# Tuning a minibinder against thymidine kinase

The target is thymidine kinase from Mycoplasmatota.

Target sequence: MVKIVTGKINSCKSTKLKKYYDDSLKGDGFIAEKHMQGNFVHYYDLIHLSTGQRIPYIVRNDFYDGKEEIIYQKGPYLFYKSAFDTVEKMVDEFICKNISPIYLDEISLLELEDKGFHKVLKKCLASNMNLCLVVREDLIDKVLNKYQIRKFEFIGD

Starting binder: NEELAESYMAQVRVINGELVAAKDEIESSGASPGEKKELKRELYAQANENLRELWELFDELERQQQQ

Structure prediction before any mutation:
Amino acid sequence: MVKIVTGKINSCKSTKLKKYYDDSLKGDGFIAEKHMQGNFVHYYDLIHLSTGQRIPYIVRNDFYDGKEEIIYQKGPYLFYKSAFDTVEKMVDEFICKNISPIYLDEISLLELEDKGFHKVLKKCLASNMNLCLVVREDLIDKVLNKYQIRKFEFIGD
Amino acid sequence: NEELAESYMAQVRVINGELVAAKDEIESSGASPGEKKELKRELYAQANENLRELWELFDELERQQQQ
Repeated sequence: MVKIVTGKINSCKSTKLKKYYDDSLKGDGFIAEKHMQGNFVHYYDLIHLSTGQRIPYIVRNDFYDGKEEIIYQKGPYLFYKSAFDTVEKMVDEFICKNISPIYLDEISLLELEDKGFHKVLKKCLASNMNLCLVVREDLIDKVLNKYQIRKFEFIGD
Repeated sequence: NEELAESYMAQVRVINGELVAAKDEIESSGASPGEKKELKRELYAQANENLRELWELFDELERQQQQ
């Protein structure tokens, strides 16, 4: 079963997904946490739900120090390769240990281009795991079609 | 089959589009925060019932085509 938090950009979708995890404490996964500097996004971390561990995920190009490997770029945002390597390894462990549901935040335009969490999402969908995803409301039909997701429901407010 | 898949996705677009429009109407209303929360809860419950009915129907149609 796939469950989806949806909404517009900046509609607190990650917070809603975290609350859904906190209400059950079942499964494991990742939410994105935005950090602002003034009126601009400075960086995002991924938060590992069961431990609270922070994984450096995205940095705005203005603030990038040039040291860690970048795997993707979208507009002014640079994506750390190590974040995706870590998520892939941990999701493999979740599947192996039958830890369900698996929570994946930020399923968006990168995944529609076979980037970002595309490989991780395909592994999850090929498994017996339940999934909780965040998908922007204007991308719902494209994501469902790309990944052949038929049975799903929305996580409400 | 491809026609069924396209028809399924067309119906999903309708359900999602109606959900989005109704959420926007609730948010722009003069209702209190508590009333907005309750209205949105009911809206999501209805959308999920419509989605359940939709995929149950299309599962049955796909089974009939494979016979």

Nothing here is measured in a lab: the structures and the effects read from them are all computed predictions.

## Step 1

Three mutations go into the binder's first helix: A to V at position 5, L to Y at 19 and V to H at 20. Computed binding goes down sharply. V5 only grazes target R150, as alanine does, and Y19 keeps leucine's contact with target F154. H20 adds a hydrogen bond to target E137 and reaches T6. Meanwhile, binder R13 loses its salt bridge to target D141, and binder M9 leaves target D141 and N145. No single mutation can be blamed.

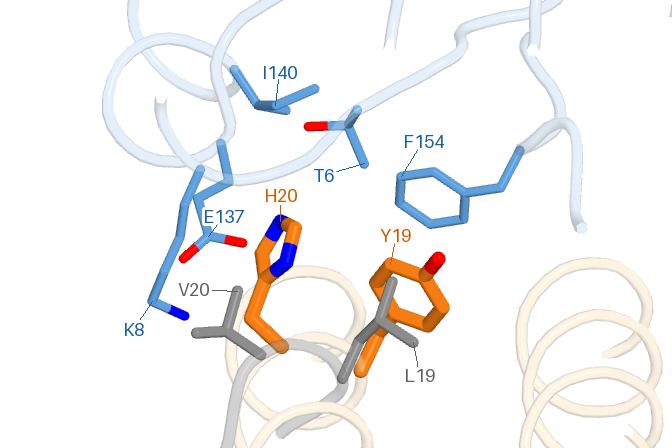
V to H at 20 and L to Y at 19 near target T6, E137 and F154, with old side chains gray, new ones orange and target residues blue. These views use one predicted model apiece and draw its polar contacts as dashes; the text counts only contacts that most of the models share.

## Step 2

Next come Y to F at position 8, L to E at 19 and V to T at 20. The result is a large predicted loss. Lacking a hydroxyl, F8 still lies against target R150 but cannot hydrogen-bond to its backbone. E19 leaves target F154, and T20 hardly reaches target E137. A carboxylate is a poor partner for an aromatic ring, so position 19 is a plausible, though untested, culprit.

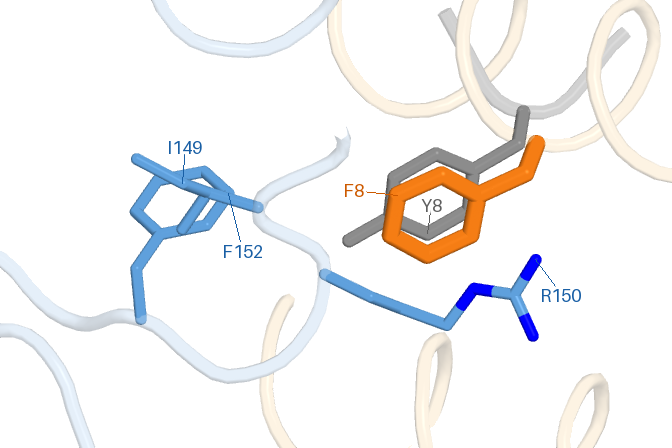
Y to F at 8, with target I149, R150 and F152.

## Step 3

This step combines M to F at position 9, K to L at 40 and W to F at 55, and is predicted to be very harmful. In the incumbent, the best design so far, M9 touches target D141, L144 and N145. In the second helix, K40 forms a salt bridge with target D157, and W55 rests on target K151. Leucine cannot supply that charge, but the variant has no reliable placement, so its contacts cannot be read.

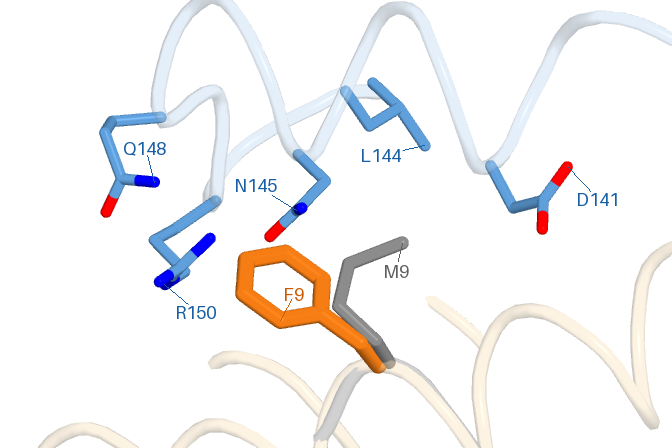
M to F at 9, laid onto the earlier design's pose beside target D141, L144, N145 and R150.

## Step 4

A lone mutation, A to H at position 47 in the second helix, is predicted to weaken binding greatly. Histidine packs against target F154, which alanine only brushes, while binder M9 and R13 lose the same contacts as in step 1. The ring may crowd this spot, but the contacts do not settle the cause.

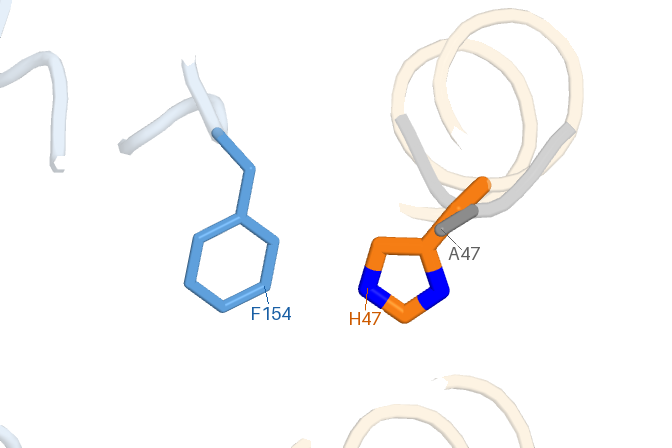
A to H at 47, beside target F154.

## Step 5

Together, L to W at position 19, V to I at 20 and Y to F at 44 are predicted to be neutral. W19 extends beyond target F154 to T6 and I140. I20 stays on target E137, and F44 keeps tyrosine's contacts with target F154 and G156. A large aromatic side chain seems tolerable at 19, although gains and losses could cancel. The starting design remains the incumbent.

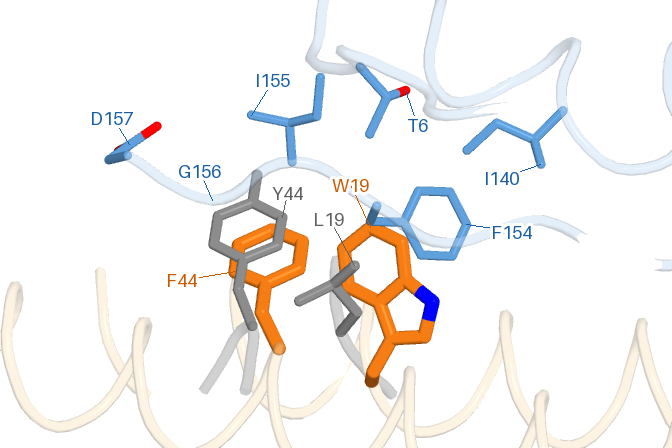
Y to F at 44 and L to W at 19, with target T6, I140, F154 and G156.

## Step 6

Y to L at position 8 is predicted to be harmless, with no gain either. Leucine gives up the hydrogen bond to the backbone of target R150 but still packs against that residue. The hydrogen bond therefore looks dispensable, provided a nonpolar surface covers the arginine. The tyrosine stays.

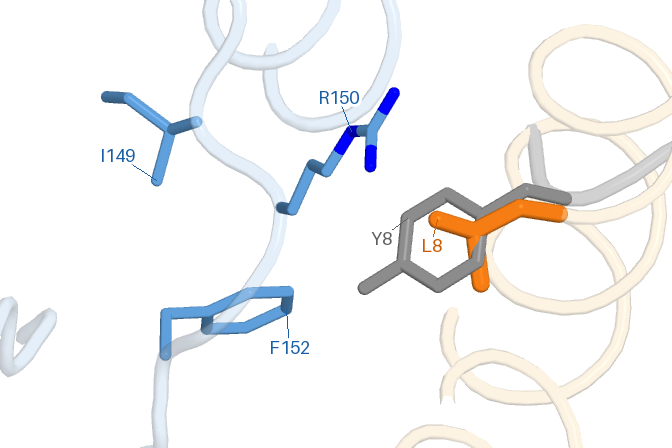
Y to L at 8, near target I149, R150 and F152.

## Step 7

With V to L at position 12, V to R at 20 and W to Q at 55, computed binding goes down. L12 retains the contact with target F152. R20 gains a salt bridge to target D141, while binder R13 loses its own, and hydrogen-bonds to the backbone of target E137. Q55 stays on target K151 and hydrogen-bonds to the F152 backbone. These new bonds may not repay the loss of tryptophan's broad surface, but the effects cannot be separated.

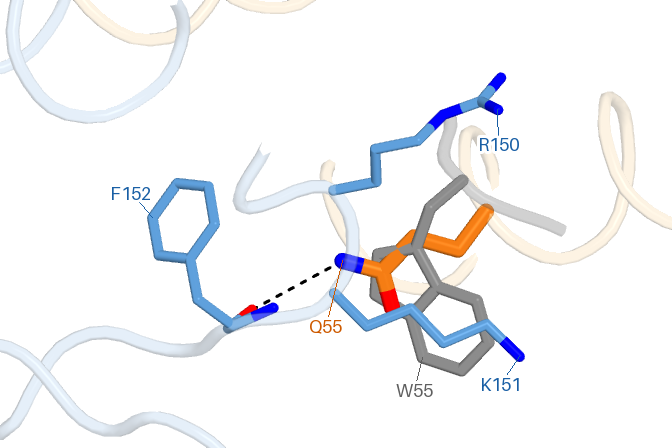
W to Q at 55, with target R150, K151 and F152.

## Step 8

Y to D at position 8, K to E at 23 and L to I at 51 bring a steep predicted loss. D8 makes no lasting contact, despite carrying the opposite charge to target R150. Reversing the charge at 23 trades a salt bridge with target E137 for one with target K16, and puts E23 near the similarly negative target D157. I51 keeps both of leucine's partners, target F152 and F154, so the other two mutations are likelier causes.

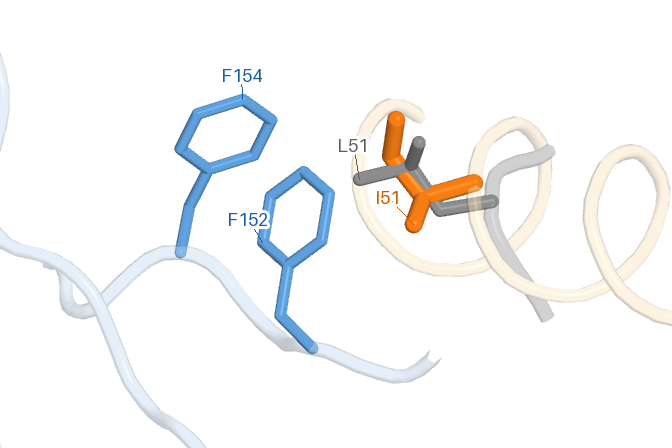
L to I at 51, against target F152 and F154.

## Step 9

On its own, L to F at position 19 is predicted to strengthen binding. Both side chains meet target F154, but a second aromatic ring probably fits it better. Binder N16 shifts its hydrogen bond from the backbone of target E137 to D141, and also touches target F154. The salt bridge from binder R13 disappears, as in steps 1 and 4, so it is evidently not essential. This variant becomes the incumbent, carrying F19 forward.

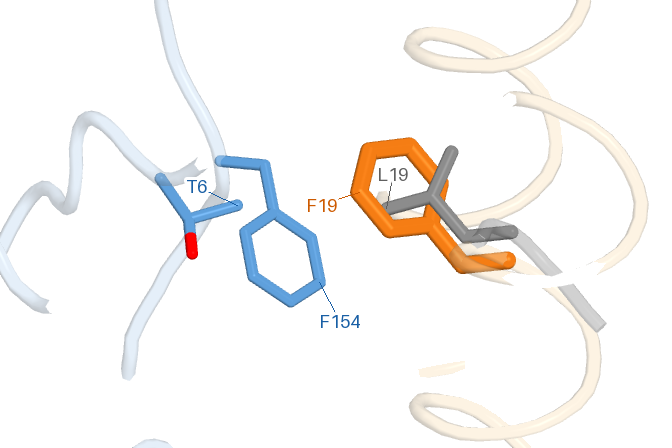
L to F at 19, near target T6 and F154.

## Step 10

The mutations are R to A at position 13, V to L at 20 and K to R at 23, and computed binding goes up. A13 all but gives up contact with target D141, where the salt bridge is already gone. L20 keeps the packing on target E137, and R23 keeps the salt bridge to it. Longer side chains may fit E137 better, but the contacts do not show which mutation helps. All three enter the new incumbent.

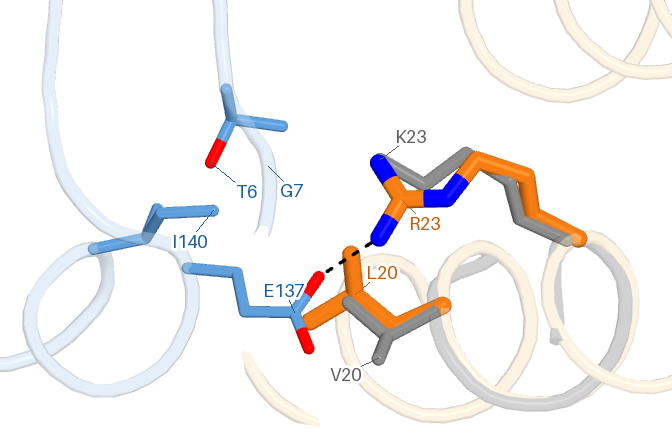
K to R at 23 and V to L at 20, with target T6, G7, E137 and I140.

## Step 11

M to P at position 9, F to L at 19 and R to A at 41 are predicted to be strongly deleterious. P9 loses methionine's contact with target L144 and only skims N145. Proline also lacks the backbone hydrogen that a helix needs, so it may distort the first helix. L19 still meets target F154 but undoes the mutation from step 9. Position 41 has no stable target contact in either form.

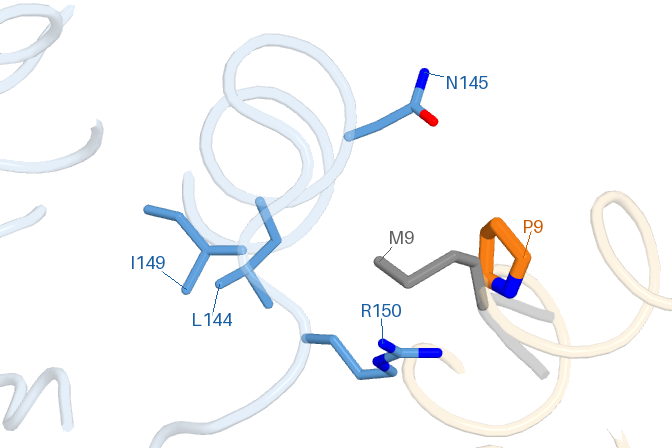
M to P at 9, near target L144, N145, I149 and R150.

## Step 12

Combining F to M at position 19, R to Q at 23 and F to D at 58 is predicted to weaken binding. M19 stays on target F154, without a ring. Q23 reduces the salt bridge with target E137 to a hydrogen bond. In the second helix, D58 replaces phenylalanine's packing on target R150 with a salt bridge, which is not enough to rescue the set.

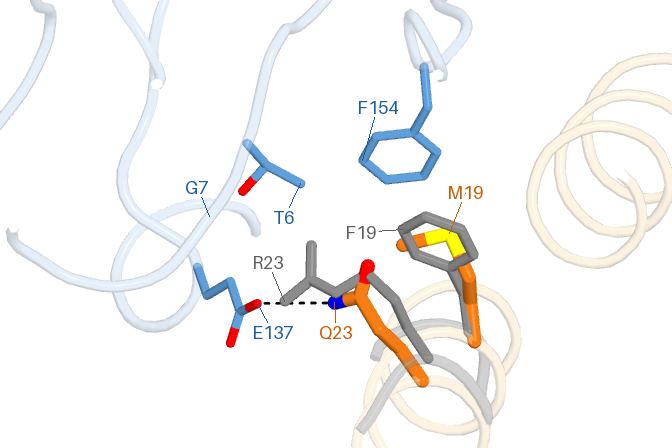
R to Q at 23 and F to M at 19, with target T6, G7, E137 and F154.

## Step 13

Computed binding falls a long way with E to A at position 18, F to L at 19 and K to L at 40. Neither residue at 18 holds on to the target, and L19 again takes the ring away from target F154. L40 loses the salt bridge to target D157, while binder Y44 slips off target I155 and D157. Positions 19 and 40 are both reasonable suspects.

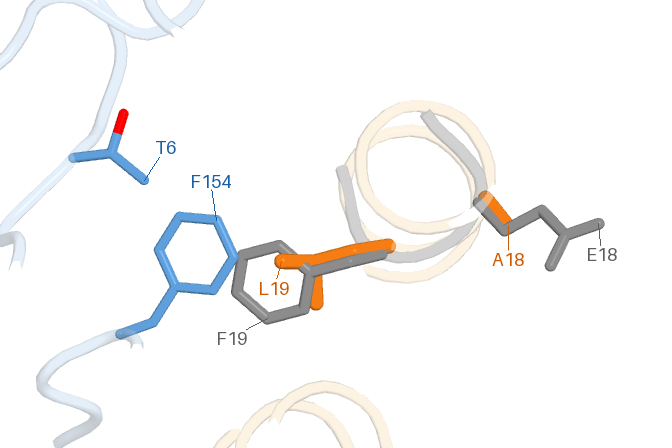
F to L at 19 and E to A at 18, with target T6 and F154.

## Step 14

Tried alone, W to F at position 55 gives a predicted loss. Phenylalanine keeps the contact with target K151 and adds R150, while binder Y44 loses target D157. Tryptophan's larger ring may cover the lysine's hydrocarbon chain better, something a tally of neighbors would miss.

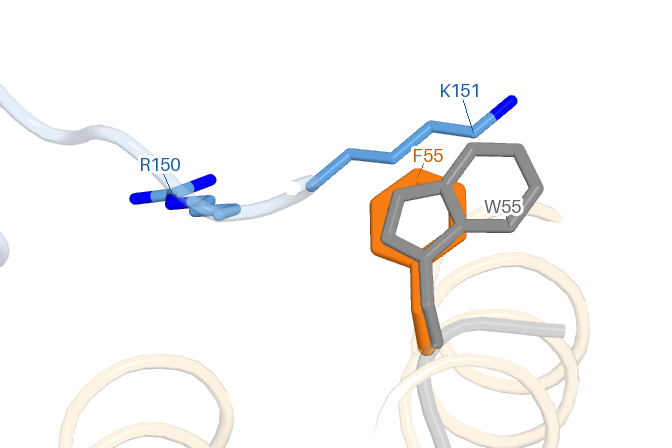
W to F at 55, beside target R150 and K151.

## Step 15

Y to R at position 8 is predicted to be harmful. R8 still packs on target R150, but the backbone hydrogen bond goes, and binder F58 leaves R150. Since leucine does without that bond in step 6, repulsion between the two positive charges is the likelier explanation.

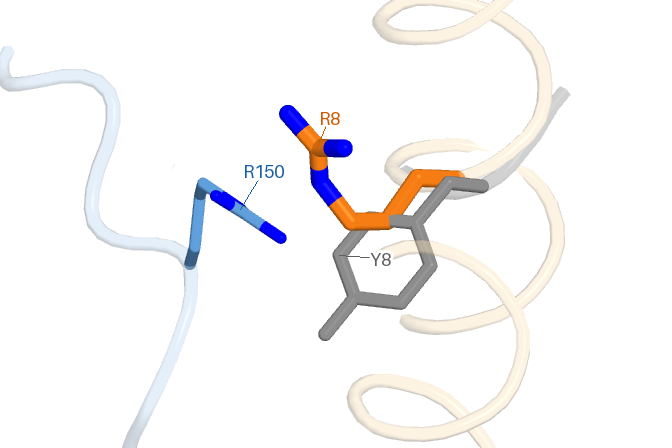
Y to R at 8, next to target R150.

## Step 16

N to S at position 1 leaves computed binding essentially unchanged. This residue sits at the binder's tip, before the first helix, and neither side chain keeps contact with the target. The incumbent is retained.

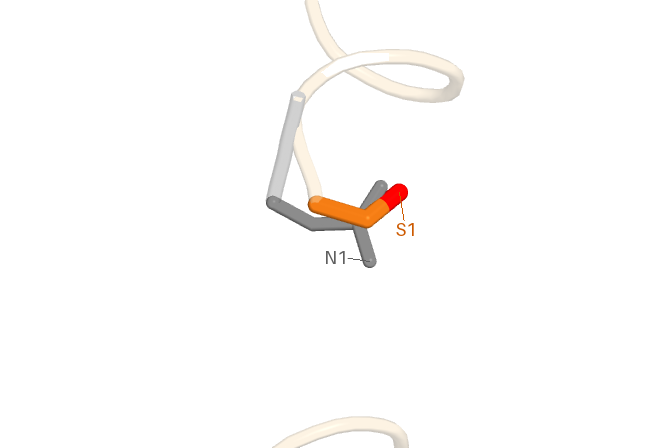
N to S at 1, with no target residue close enough to draw.

## Step 17

A large predicted loss follows K to M at position 40. Methionine is long and flexible like lysine but uncharged, and it loses both the salt bridge and the packing with target D157. Binder Y44 leaves that residue too. This single mutation suggests that the positive charge anchors the target's C-terminal end, which fits the leucine variants in steps 3 and 13.

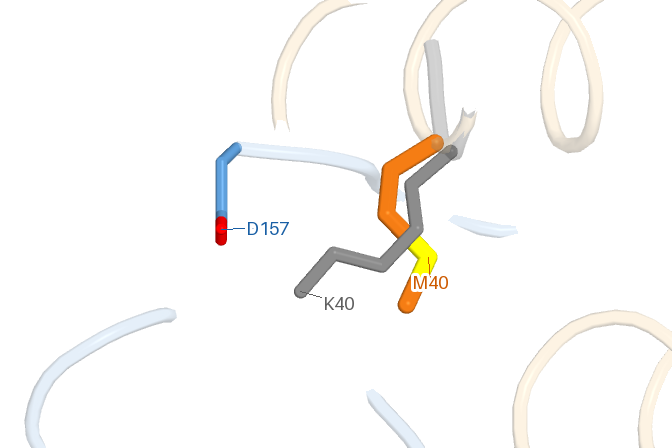
K to M at 40, with target D157.

## Step 18

Y to K at position 8 is predicted to weaken binding severely. The new lysine packs on target R150 without tyrosine's hydrogen bond and again brings like charges together. Binder F58 leaves target R150, and binder N16 leaves target F154. Repulsion fits here too, though it is unclear why lysine fares worse than arginine.

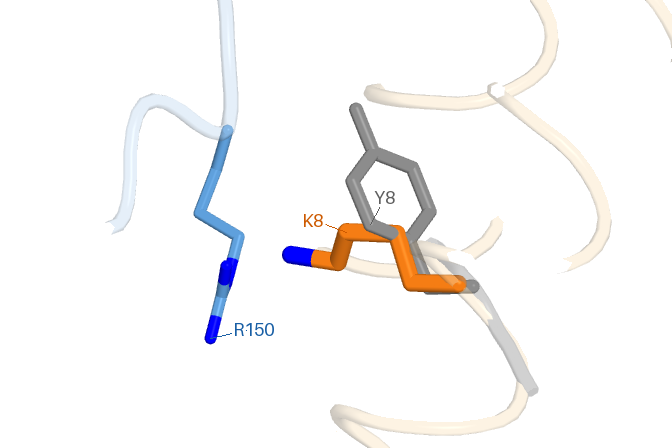
Y to K at 8, beside target R150.

## Step 19

F to E at position 58 is predicted to be deleterious. Phenylalanine packs on target R150, whereas glutamate scarcely reaches it despite the opposite charge. Together with the aspartate in step 12, this suggests that covering the arginine matters more here than pairing with its charge.

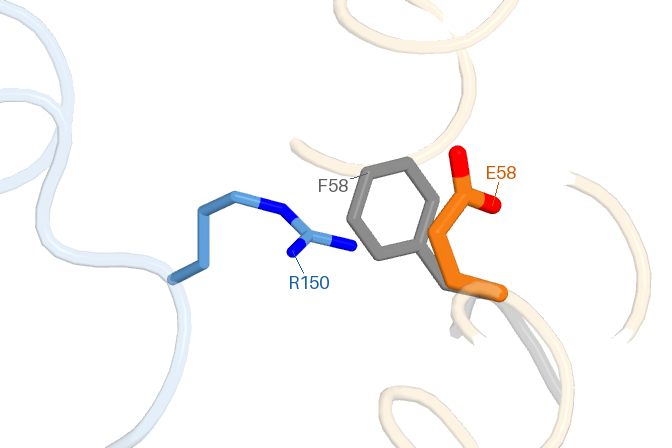
F to E at 58, near target R150.

## What this target wants

The best design is the incumbent from step 10, with a large predicted gain over the start. It carries R to A at position 13, L to F at 19, V to L at 20 and K to R at 23, and its modelled interface is confident.

Final binder: NEELAESYMAQVAVINGEFLAARDEIESSGASPGEKKELKRELYAQANENLRELWELFDELERQQQQ

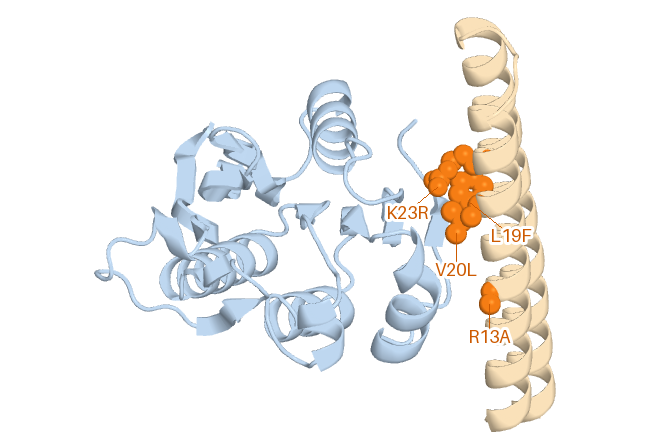
The whole final complex, with the target pale blue, the binder pale orange and side chains that differ from the start as orange spheres.

The predictions favor nonpolar cover for the target strand that carries F152 and F154. Binder V12, F19, Y44 and L51 provide it, and binder N48 hydrogen-bonds to the strand's backbone. Phenylalanine at 19 is the only mutation predicted to help by itself. Nearby, position 47 does better as alanine than as histidine.

Around target R150 and K151, the predictions favor bulky, uncharged side chains: tyrosine or leucine at binder position 8, tryptophan at 55 and phenylalanine at 58. Binder E62 supplies a salt bridge to R150 alongside them.

Positive charge is favored opposite the target's acidic residues, most clearly binder K40 against target D157. Binder R23 and L20 suit target E137, although their support comes from a combined step.

The changes to avoid, on these predictions, are a charged residue at binder position 8, an acid at 58, a smaller ring at 55, loss of the charge at 40 and probably proline within the first helix.